# Shaping a Minibinder for the Tail Terminator Protein

The target is a tail terminator protein, shown here as a sequence that may be one domain of it: MASIREQILQSLTTTLAATSGVRAVYRSRAEAFGRSEAPVLVIQPGPGRAVRHSTCKLHHTLDVEVIVHTRGATPDSLADPIIVSAHALIMADTTIGGLAVDIVPTNSDPQIDPGDLSSMWWVHTYEVQYRTRDADLTQA

The starting minibinder, 68 residues long: MSEEELVEVLREVSSPGGSYERAEKVIKRFIKEGVTSEEIYEAARKISTAAAFRFLFIYERLERELSS

Predicted complex (target, then binder):
């Protein structure tokens, strides 16, 4: 049985599969992208932390990175409609089907490749808050 | 080589305006030392997402050249 964290990531990945303007959507990819693969969207987990919420519950905060890779003369402007599409999909259900307390955008970081100014990785971080039982990460 | 040592070296060659040639030399050394693409990705990701994919691109190209 998957943890609530993993269920949230799977649900967001499924939701983001509908993002318009990308050639593909990946859940965590540690392989190079070729020049012809852009534009793409990568979703992957970032840091998480937990605090005790009550005597039997943990409150978790998870960063989820939504990364848009574009290539062109103005890669930042090329990324904008993709980011708009992905954001609308995520924010359509801020409880992620009841798995989460909330999801909010917290950071937007455009990163141009210093070795190739036509290539950009724009990292949009969403913070997901969810709860589990203190001894069971699979149960809310 | 520890992940901390990898990050230190990769950060030095990932400066803005950094030489592609210097990055290639560093990655070639890492391949010879047996550092995997996954190890490089995880270390570079601590610097930035762009650095991580840049170094993966260099690694995979060099690995193909050394294998042929």
């Amino acid at each position: 049985m998957a943890s609530i964290r993993e269920q949230i990531l799977q649900s967001l990945t499924t939701t983001l599969a509908a993002t318009s303007g990308v050639r593909a959507v990946y859940r965590s990819r540690a392989e190079a992208f070729g020049r012809s693969e852009a534009p793409v969207l990568v979703i992957q987990p970032g840091p998480g932390r937990a605090v005790r919420h009550s005597t039997c519950k943990l409150h978790h905060t998870l960063d989820v990175e939504v990364i848009v890779h574009t290539r062109g003369a103005t890669p930042d402007s090329l990324a904008d409609p993709i980011i708009v599409s992905a954001h609308a999909l995520i924010m359509a259900d801020t409880t992620i089907g009841g798995l989460a307390v909330d999801i909010v955008p917290t950071n937007s970081d455009p990163q141009i490749d210093p070795g190739d100014l036509s290539s950009m990785w724009w990292v949009h971080t969403y913070e997901v808050q969810y709860r589990t039982r203190d001894a069971d990460l699979t149960q809310a | 080589m520890s992940e901390e040592e990898l990050v230190e070296v990769l950060r030095e060659v990932s400066s803005p305006g950094g030489s592609y040639e210097r990055a290639e030399k560093v990655i070639k050394r890492f391949i010879k030392e047996g550092v995997t693409s996954e190890e490089i990705y995880e270390a570079a990701r601590k610097i930035s997402t762009a650095a991580a994919f840049r170094f993966l691109f260099i690694y995979e190209r060099l690995e193909r050249e050394l294998s042929s």

The structures and binding outcomes described below were all computed by a structure prediction model; none was measured.

## Helix 4 across F33 and W121

The first variant carried F53->S. In the starting design, the binder's F53 sat on helix 4 and rested against two aromatic target residues, F33 in a loop and W121 in a strand. The mutation is predicted to diminish binding, and the baseline stayed as it was. The model did not settle on a pose, so no new contacts can be read. Serine is small and polar, so it probably gave up most of the nonpolar surface that phenylalanine had offered the two aromatics.

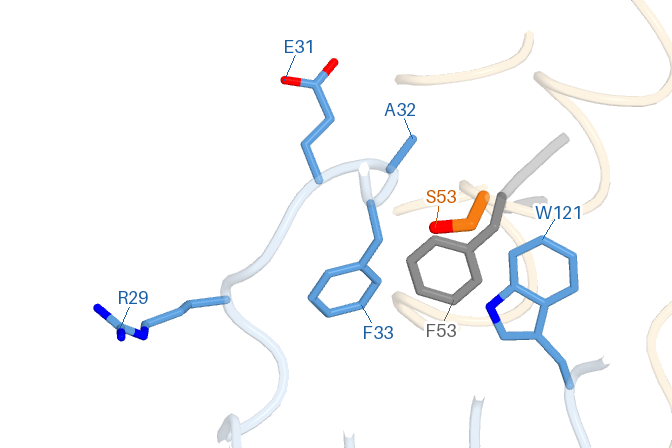
Close-up of F53->S, with the old side chain in gray, the new one in orange and target residues including F33 and W121 in blue. Each close-up shows one of several predicted models, with close polar atoms joined by dashes; some don't hold up in repeat predictions, and the text doesn't count them.

The next variant combined R54->I/F57->M, also on helix 4. The binder's R54 had formed a salt bridge with the target's D113, while F57 had only grazed A32 and F33. Predicted binding improved, and both mutations entered the baseline. I54 now lay against D113, P114 and W121, and M57 against A32, F33 and W121. Elsewhere, the binder's Y20 picked up P114 and G115, and T49 gained a hydrogen bond to E65, while backbone hydrogen bonds from T49 and A50 to Q111 disappeared. The added nonpolar contact may have outweighed the lost salt bridge, but the two mutations were not separated.

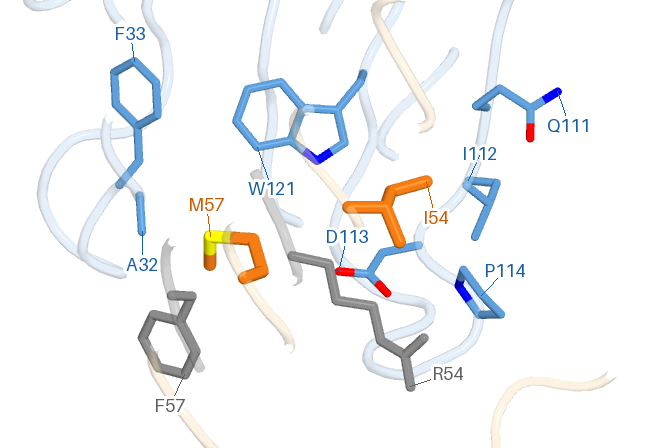
Close-up of R54->I/F57->M, with target residues including A32, F33, D113, P114 and W121.

V35->I came next, in a binder loop with no steady contact to the target. Predicted binding was essentially unchanged, and the mutation was not kept. I35 made no steady target contact either, which fits the flat result: one extra carbon on a side chain away from the interface had little to act on.

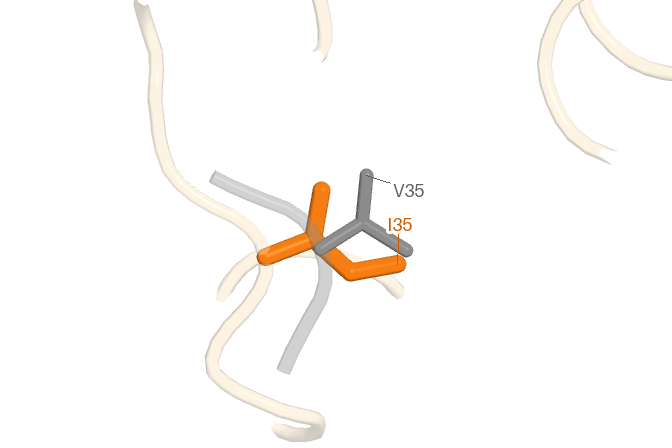
Close-up of V35->I, where no target residue is close enough to be drawn.

Position 53 was then revisited with F53->H. In the current baseline, F53 touched the target's I67 as well as F33 and W121. The variant was a far poorer predicted binder and was dropped. No reliable pose emerged. Histidine is aromatic, but it is smaller and more polar than phenylalanine, so an aromatic ring alone may not be enough here.

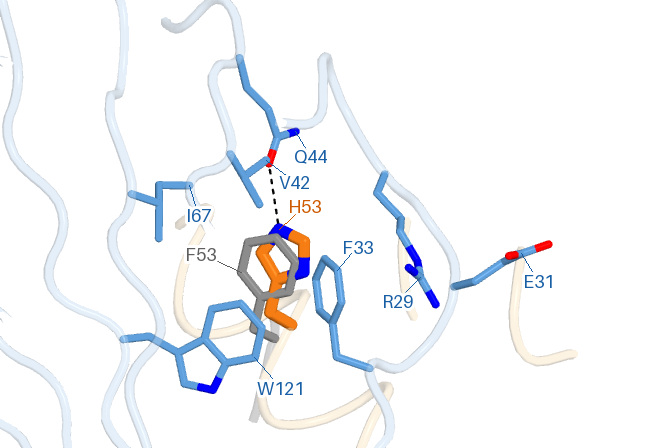
Close-up of F53->H, with target residues including F33, I67 and W121.

A50->L tested a larger side chain nearby on helix 4, where the binder's alanine lay against the target's Q111. This mutation is predicted to be severely damaging, so A50 remained. The contacts could not be resolved with confidence. Leucine is considerably bulkier than alanine, and the likeliest explanation is that there was little room for it beside the strand.

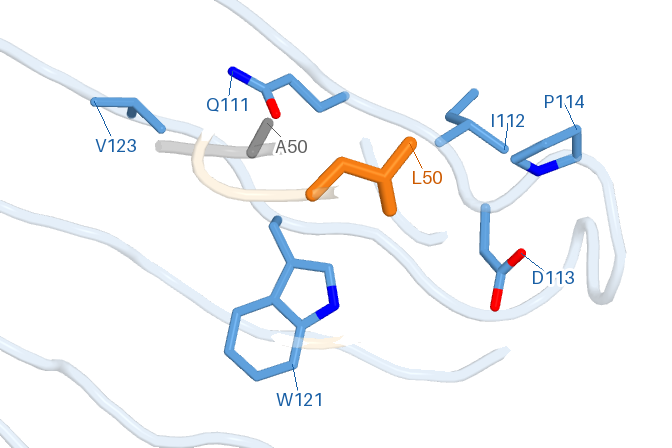
Close-up of A50->L, with target residues including Q111, W121 and V123.

## Helix 3 beside A30, Q44 and E65

The following variant joined Y41->F/T49->V/M57->L. On helix 3, the binder's Y41 rested on A30 and hydrogen-bonded to Q44. On helix 4, T49 hydrogen-bonded to E65 and also touched I67 and V123, and M57 covered A32, F33 and W121. Together the mutations are predicted to diminish binding greatly, and none was adopted. The model gave no dependable pose. Phenylalanine and valine both lack the hydroxyl of the residues they replaced, so lost hydrogen bonds are a plausible cause, though the share of each mutation is unknown.

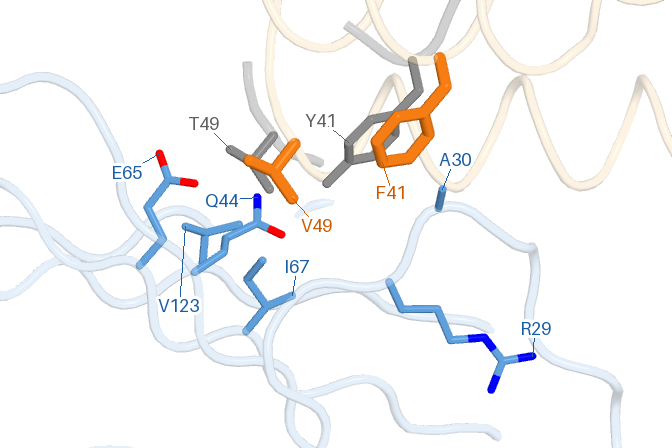
Close-up of Y41->F/T49->V, two of the variant's three mutations, with target residues including A30, Q44, E65 and I67.

Y41->K then changed position 41 alone, again starting from a tyrosine in contact with A30 and Q44. It was a poorer predicted binder, and the baseline kept its tyrosine. K41 formed a hydrogen bond to the backbone of R29, but the contacts with A30 and Q44 were gone, and the binder's L56 shifted from A30 to A32. Lysine can hydrogen-bond, yet it has no aromatic ring to cover A30, which may be why the exchange did not pay.

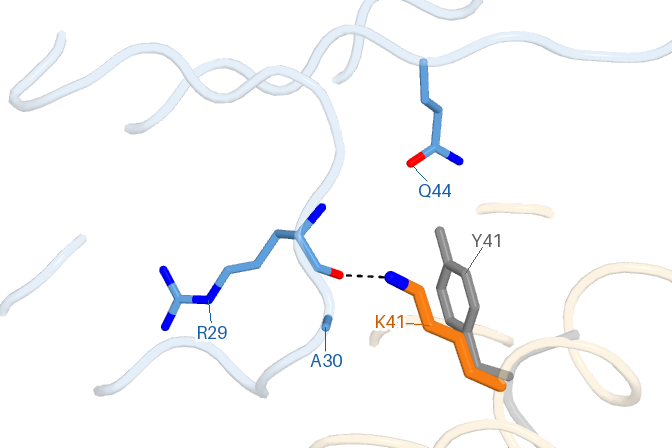
Close-up of Y41->K, with target residues R29, A30 and Q44.

The same tyrosine was next replaced by an aliphatic residue, Y41->I. Predicted binding was reduced sharply, and the mutation was discarded. Its placement remained uncertain. Isoleucine has neither a ring nor a hydrogen-bonding group, so it probably could not replace either of tyrosine's two contacts.

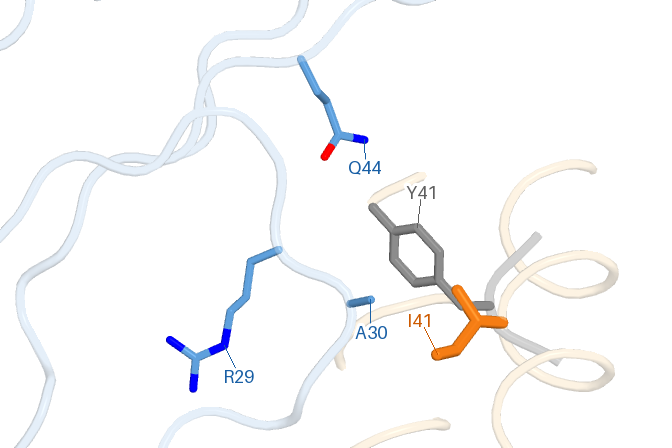
Close-up of Y41->I, with target residues R29, A30 and Q44.

R45->Q/E60->Q removed a charge at two binder positions. R45, on helix 3, had a salt bridge with the target's E65, a hydrogen bond to the backbone of P45 and contact with Q44. E60, on helix 4, lay against A32. The pair is predicted to be highly damaging and was not carried forward. No trustworthy pose came back. Glutamine is neutral and cannot form a salt bridge with E65, which makes the R45 change a reasonable suspect, but the two mutations were never tested apart.

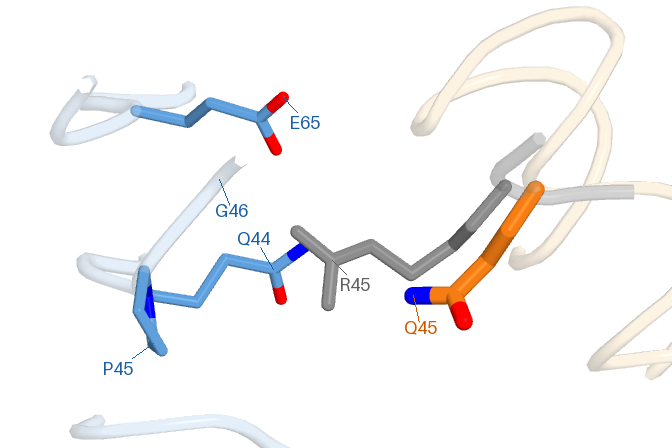
Close-up of R45->Q, one of the variant's two mutations, with target residues Q44, P45, G46 and E65.

## Helix 4 and the residues behind it

F53->Y kept the aromatic ring and added a hydroxyl. Before the change, F53 lay against F33, I67 and W121. This mutation is predicted to be advantageous, and Y53 joined the baseline. It stayed in contact with F33 and W121 and gained a hydrogen bond to the backbone of R29, while its contact with I67 and one between T49 and E65 were lost. The new polar contact, made without giving up the aromatic ones, is the likely benefit.

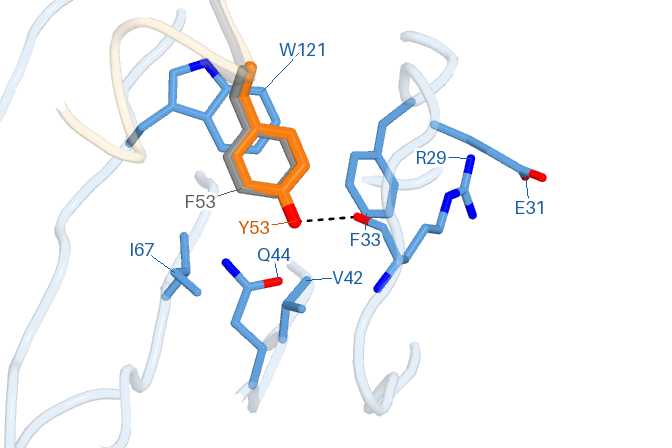
Close-up of F53->Y, with target residues including R29, F33, I67 and W121.

Y53->W asked whether a still larger aromatic would serve at the same place, where tyrosine now reached R29, F33 and W121. The variant was a far poorer predicted binder, so tyrosine stayed. Its pose could not be pinned down. Tryptophan is bulkier and lacks tyrosine's hydroxyl, and either difference could be responsible.

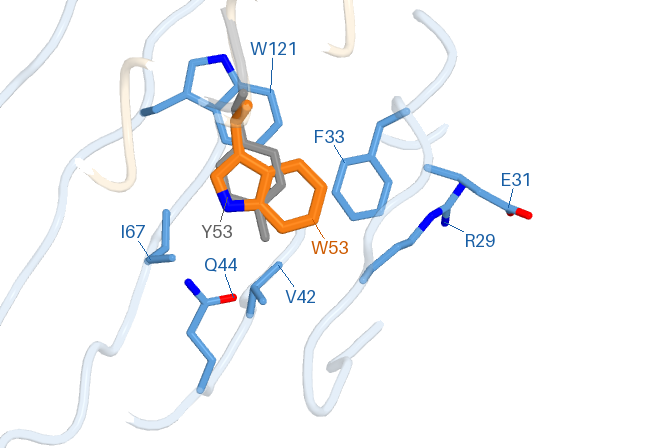
Close-up of Y53->W, with target residues including R29, F33, I67 and W121.

V9->I altered helix 1, at a position with no steady target contact. Predicted binding held level, and the baseline was left alone. I9 did not reach the target either. M57 no longer touched W121, but that loss came with no clear change in the prediction.

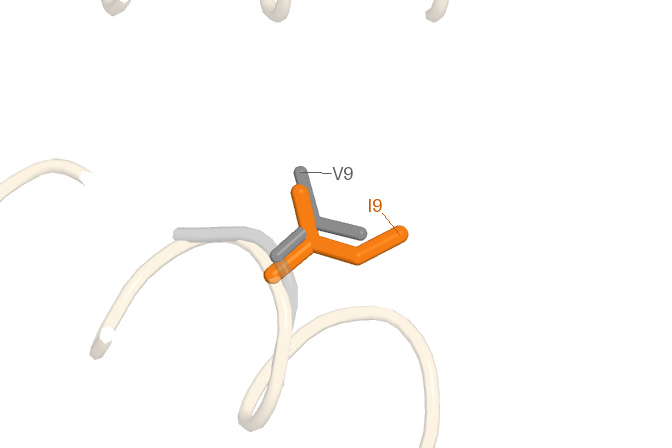
Close-up of V9->I, where no target residue is close enough to be drawn.

The next variant brought together G17->S/Y53->F/I54->R. G17 lay in a loop without steady target contact, Y53 held R29, F33 and W121, and I54 covered D113, P114 and W121. The combination is predicted to diminish binding greatly, and all three mutations were rejected. F53 kept its aromatic contacts but not the hydrogen bond to R29. R54 only brushed D113 and G115, with no salt bridge, and Y20 lost P114 and G115. The backbone hydrogen bonds from T49 and A50 to Q111 returned, yet they did not rescue the prediction. Lost nonpolar contact at position 54 probably contributed, though the mutations were not separated.

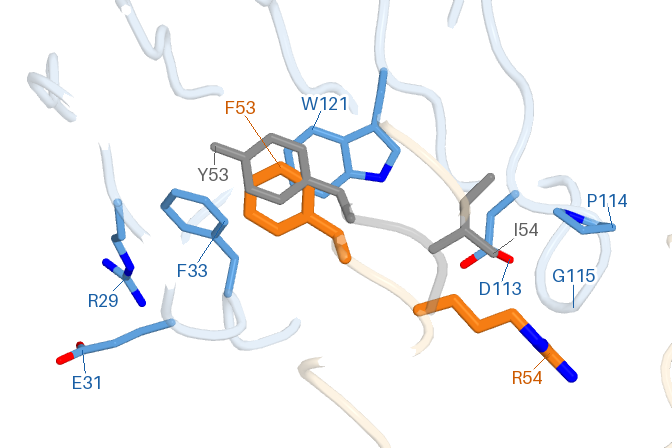
Close-up of Y53->F/I54->R, two of the variant's three mutations, with target residues including R29, F33, D113, P114 and W121.

I58->L exchanged one nonpolar residue for another of the same size, on helix 4 but out of steady contact with the target. Predicted binding improved, and L58 was carried forward. It still did not touch the target. Around it, T49 regained E65 and Y53 regained I67, while L56 let go of A30. The effect may be indirect, through the shape of the binder, but the contacts do not establish that.

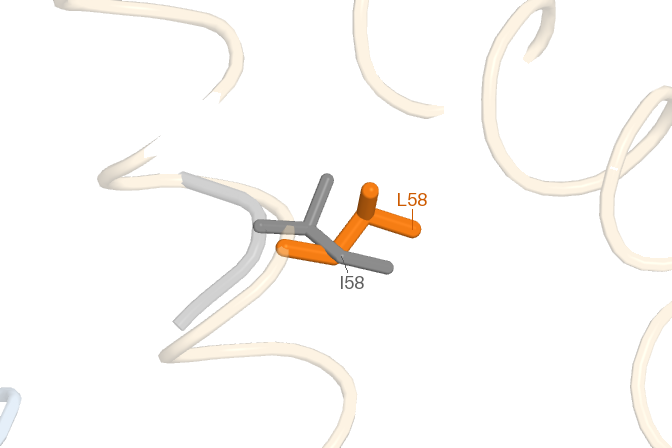
Close-up of I58->L, where no target residue is close enough to be drawn.

Y53->F/M57->Q changed two residues that both faced F33 and W121; Y53 also held R29 and I67, and M57 also covered A32. The variant was a poorer predicted binder, and both original residues were retained. F53 kept its aromatic and I67 contacts but lost the hydrogen bond to R29. Q57 stayed against A32 and W121 and hydrogen-bonded to the backbone of F33, and L56 returned to A30. The missing tyrosine hydroxyl and the more polar side chain at 57 are both possible causes.

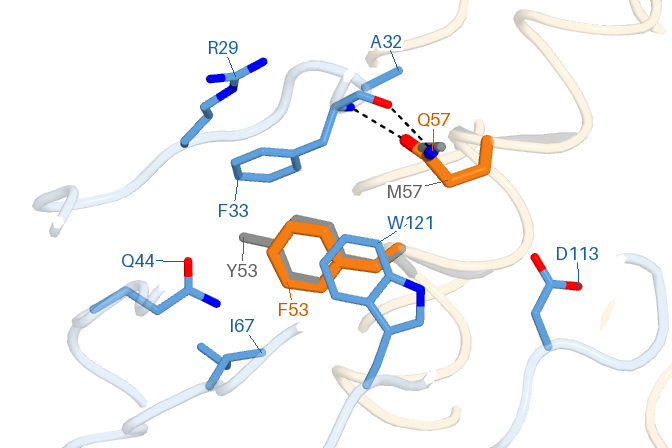
Close-up of Y53->F/M57->Q, with target residues including R29, A32, F33, I67 and W121.

A50->H/E60->L paired another larger residue at position 50, beside Q111, with a nonpolar one at position 60, beside A32. Predicted binding fell steeply, and neither mutation was kept. No secure pose was available. Histidine, like leucine before it, is much larger than alanine, so crowding at position 50 is a fair suspicion, although E60->L may have played a part.

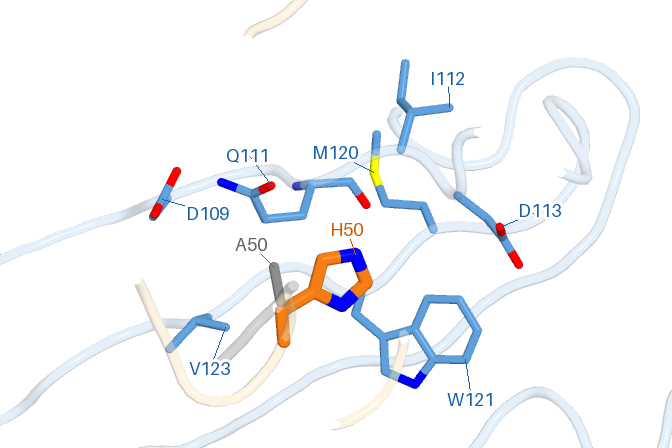
Close-up of A50->H, one of the variant's two mutations, with target residues including Q111, W121 and V123.

## Around A30 and the binder's second helix

E38->Q neutralized a helix 3 residue that had no steady target contact. The mutation is predicted to be tolerated, with no clear gain or loss, and E38 stayed in the baseline. Q38 came only to the edge of A30, a contact too slight to suggest much effect.

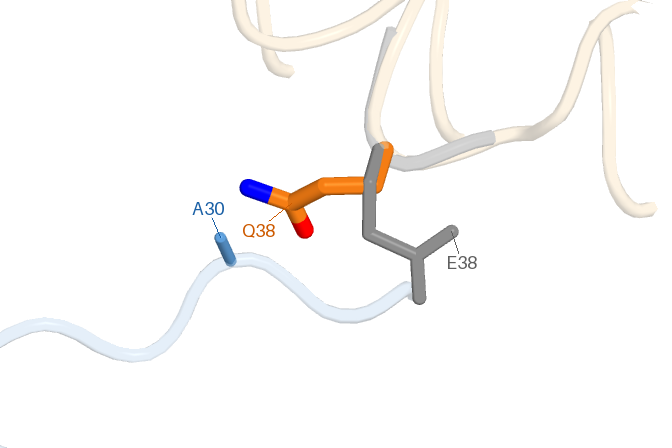
Close-up of E38->Q as a single mutation, with target residue A30.

E38->Q then appeared again within G18->A/E24->V/E38->Q. G18 was in a loop and E24 on helix 2, and none of the three original residues had steady target contact. The combination is predicted to boost binding, and all three mutations were carried forward. Q38 now hydrogen-bonded to the backbone of A30, while A18 and V24 remained clear of the target. Since E38->Q alone had made no clear difference, the gain seems to depend on G18->A, E24->V or the combination, and the contacts do not say which.

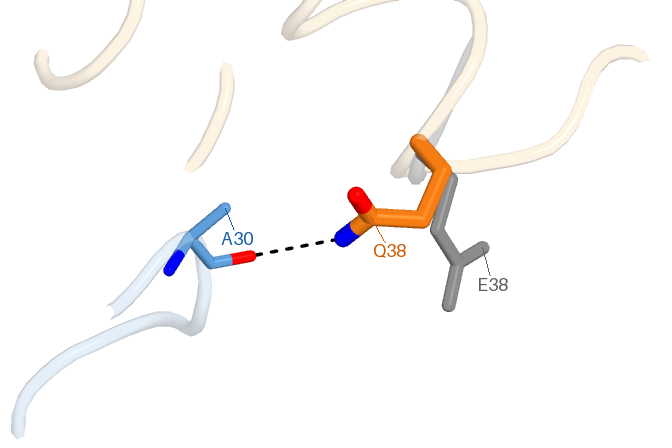
Close-up of E38->Q within G18->A/E24->V/E38->Q, with target residue A30.

## The finished design

That last variant was the best overall, and it is predicted to bind far better than the starting design. It carries G18->A, E24->V, E38->Q, F53->Y, R54->I, F57->M and I58->L: MSEEELVEVLREVSSPGASYERAVKVIKRFIKEGVTSQEIYEAARKISTAAAYIFLMLYERLERELSS

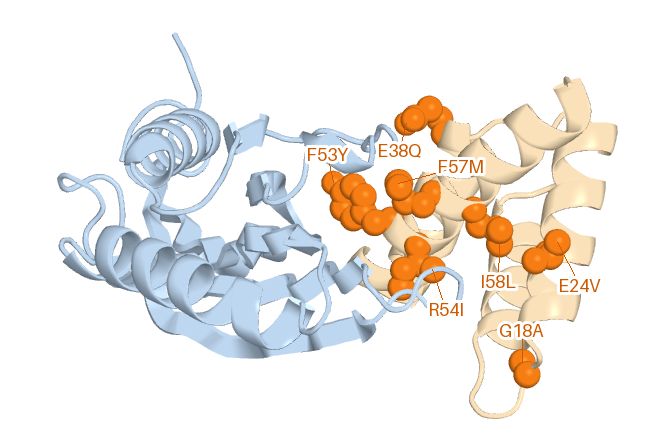
The whole final complex, with the target in pale blue, the binder in pale orange and the side chains that differ from the start as orange spheres.

## What this target wants from a binder

The predictions favor a helix 4 that lays a mostly nonpolar face across F33, I67, P114 and W121. Position 53 is the most clearly defined: it wants an aromatic ring of tyrosine's size with a hydroxyl that can reach the backbone of R29. Phenylalanine served less well, and serine, histidine and tryptophan are best avoided. Position 50 appears to need something as small as alanine.

Isoleucine at 54 and methionine at 57 are favored, with less certainty because they arrived together. Returning arginine to 54, or putting leucine or glutamine at 57, coincided with poorer predictions, always alongside other mutations.

On helix 3, tyrosine at 41 should stay, since it pairs a ring over A30 with a hydrogen bond to Q44, and neither lysine nor isoleucine replaced it. R45 is worth keeping for its positive charge opposite E65, as are T49 for its hydrogen bond to E65 and E60 beside A32, though these three were changed only in combinations.

Finally, residues that do not touch the target can still matter. V35->I and V9->I made no clear difference, but I58->L improved the prediction for reasons the contacts leave open.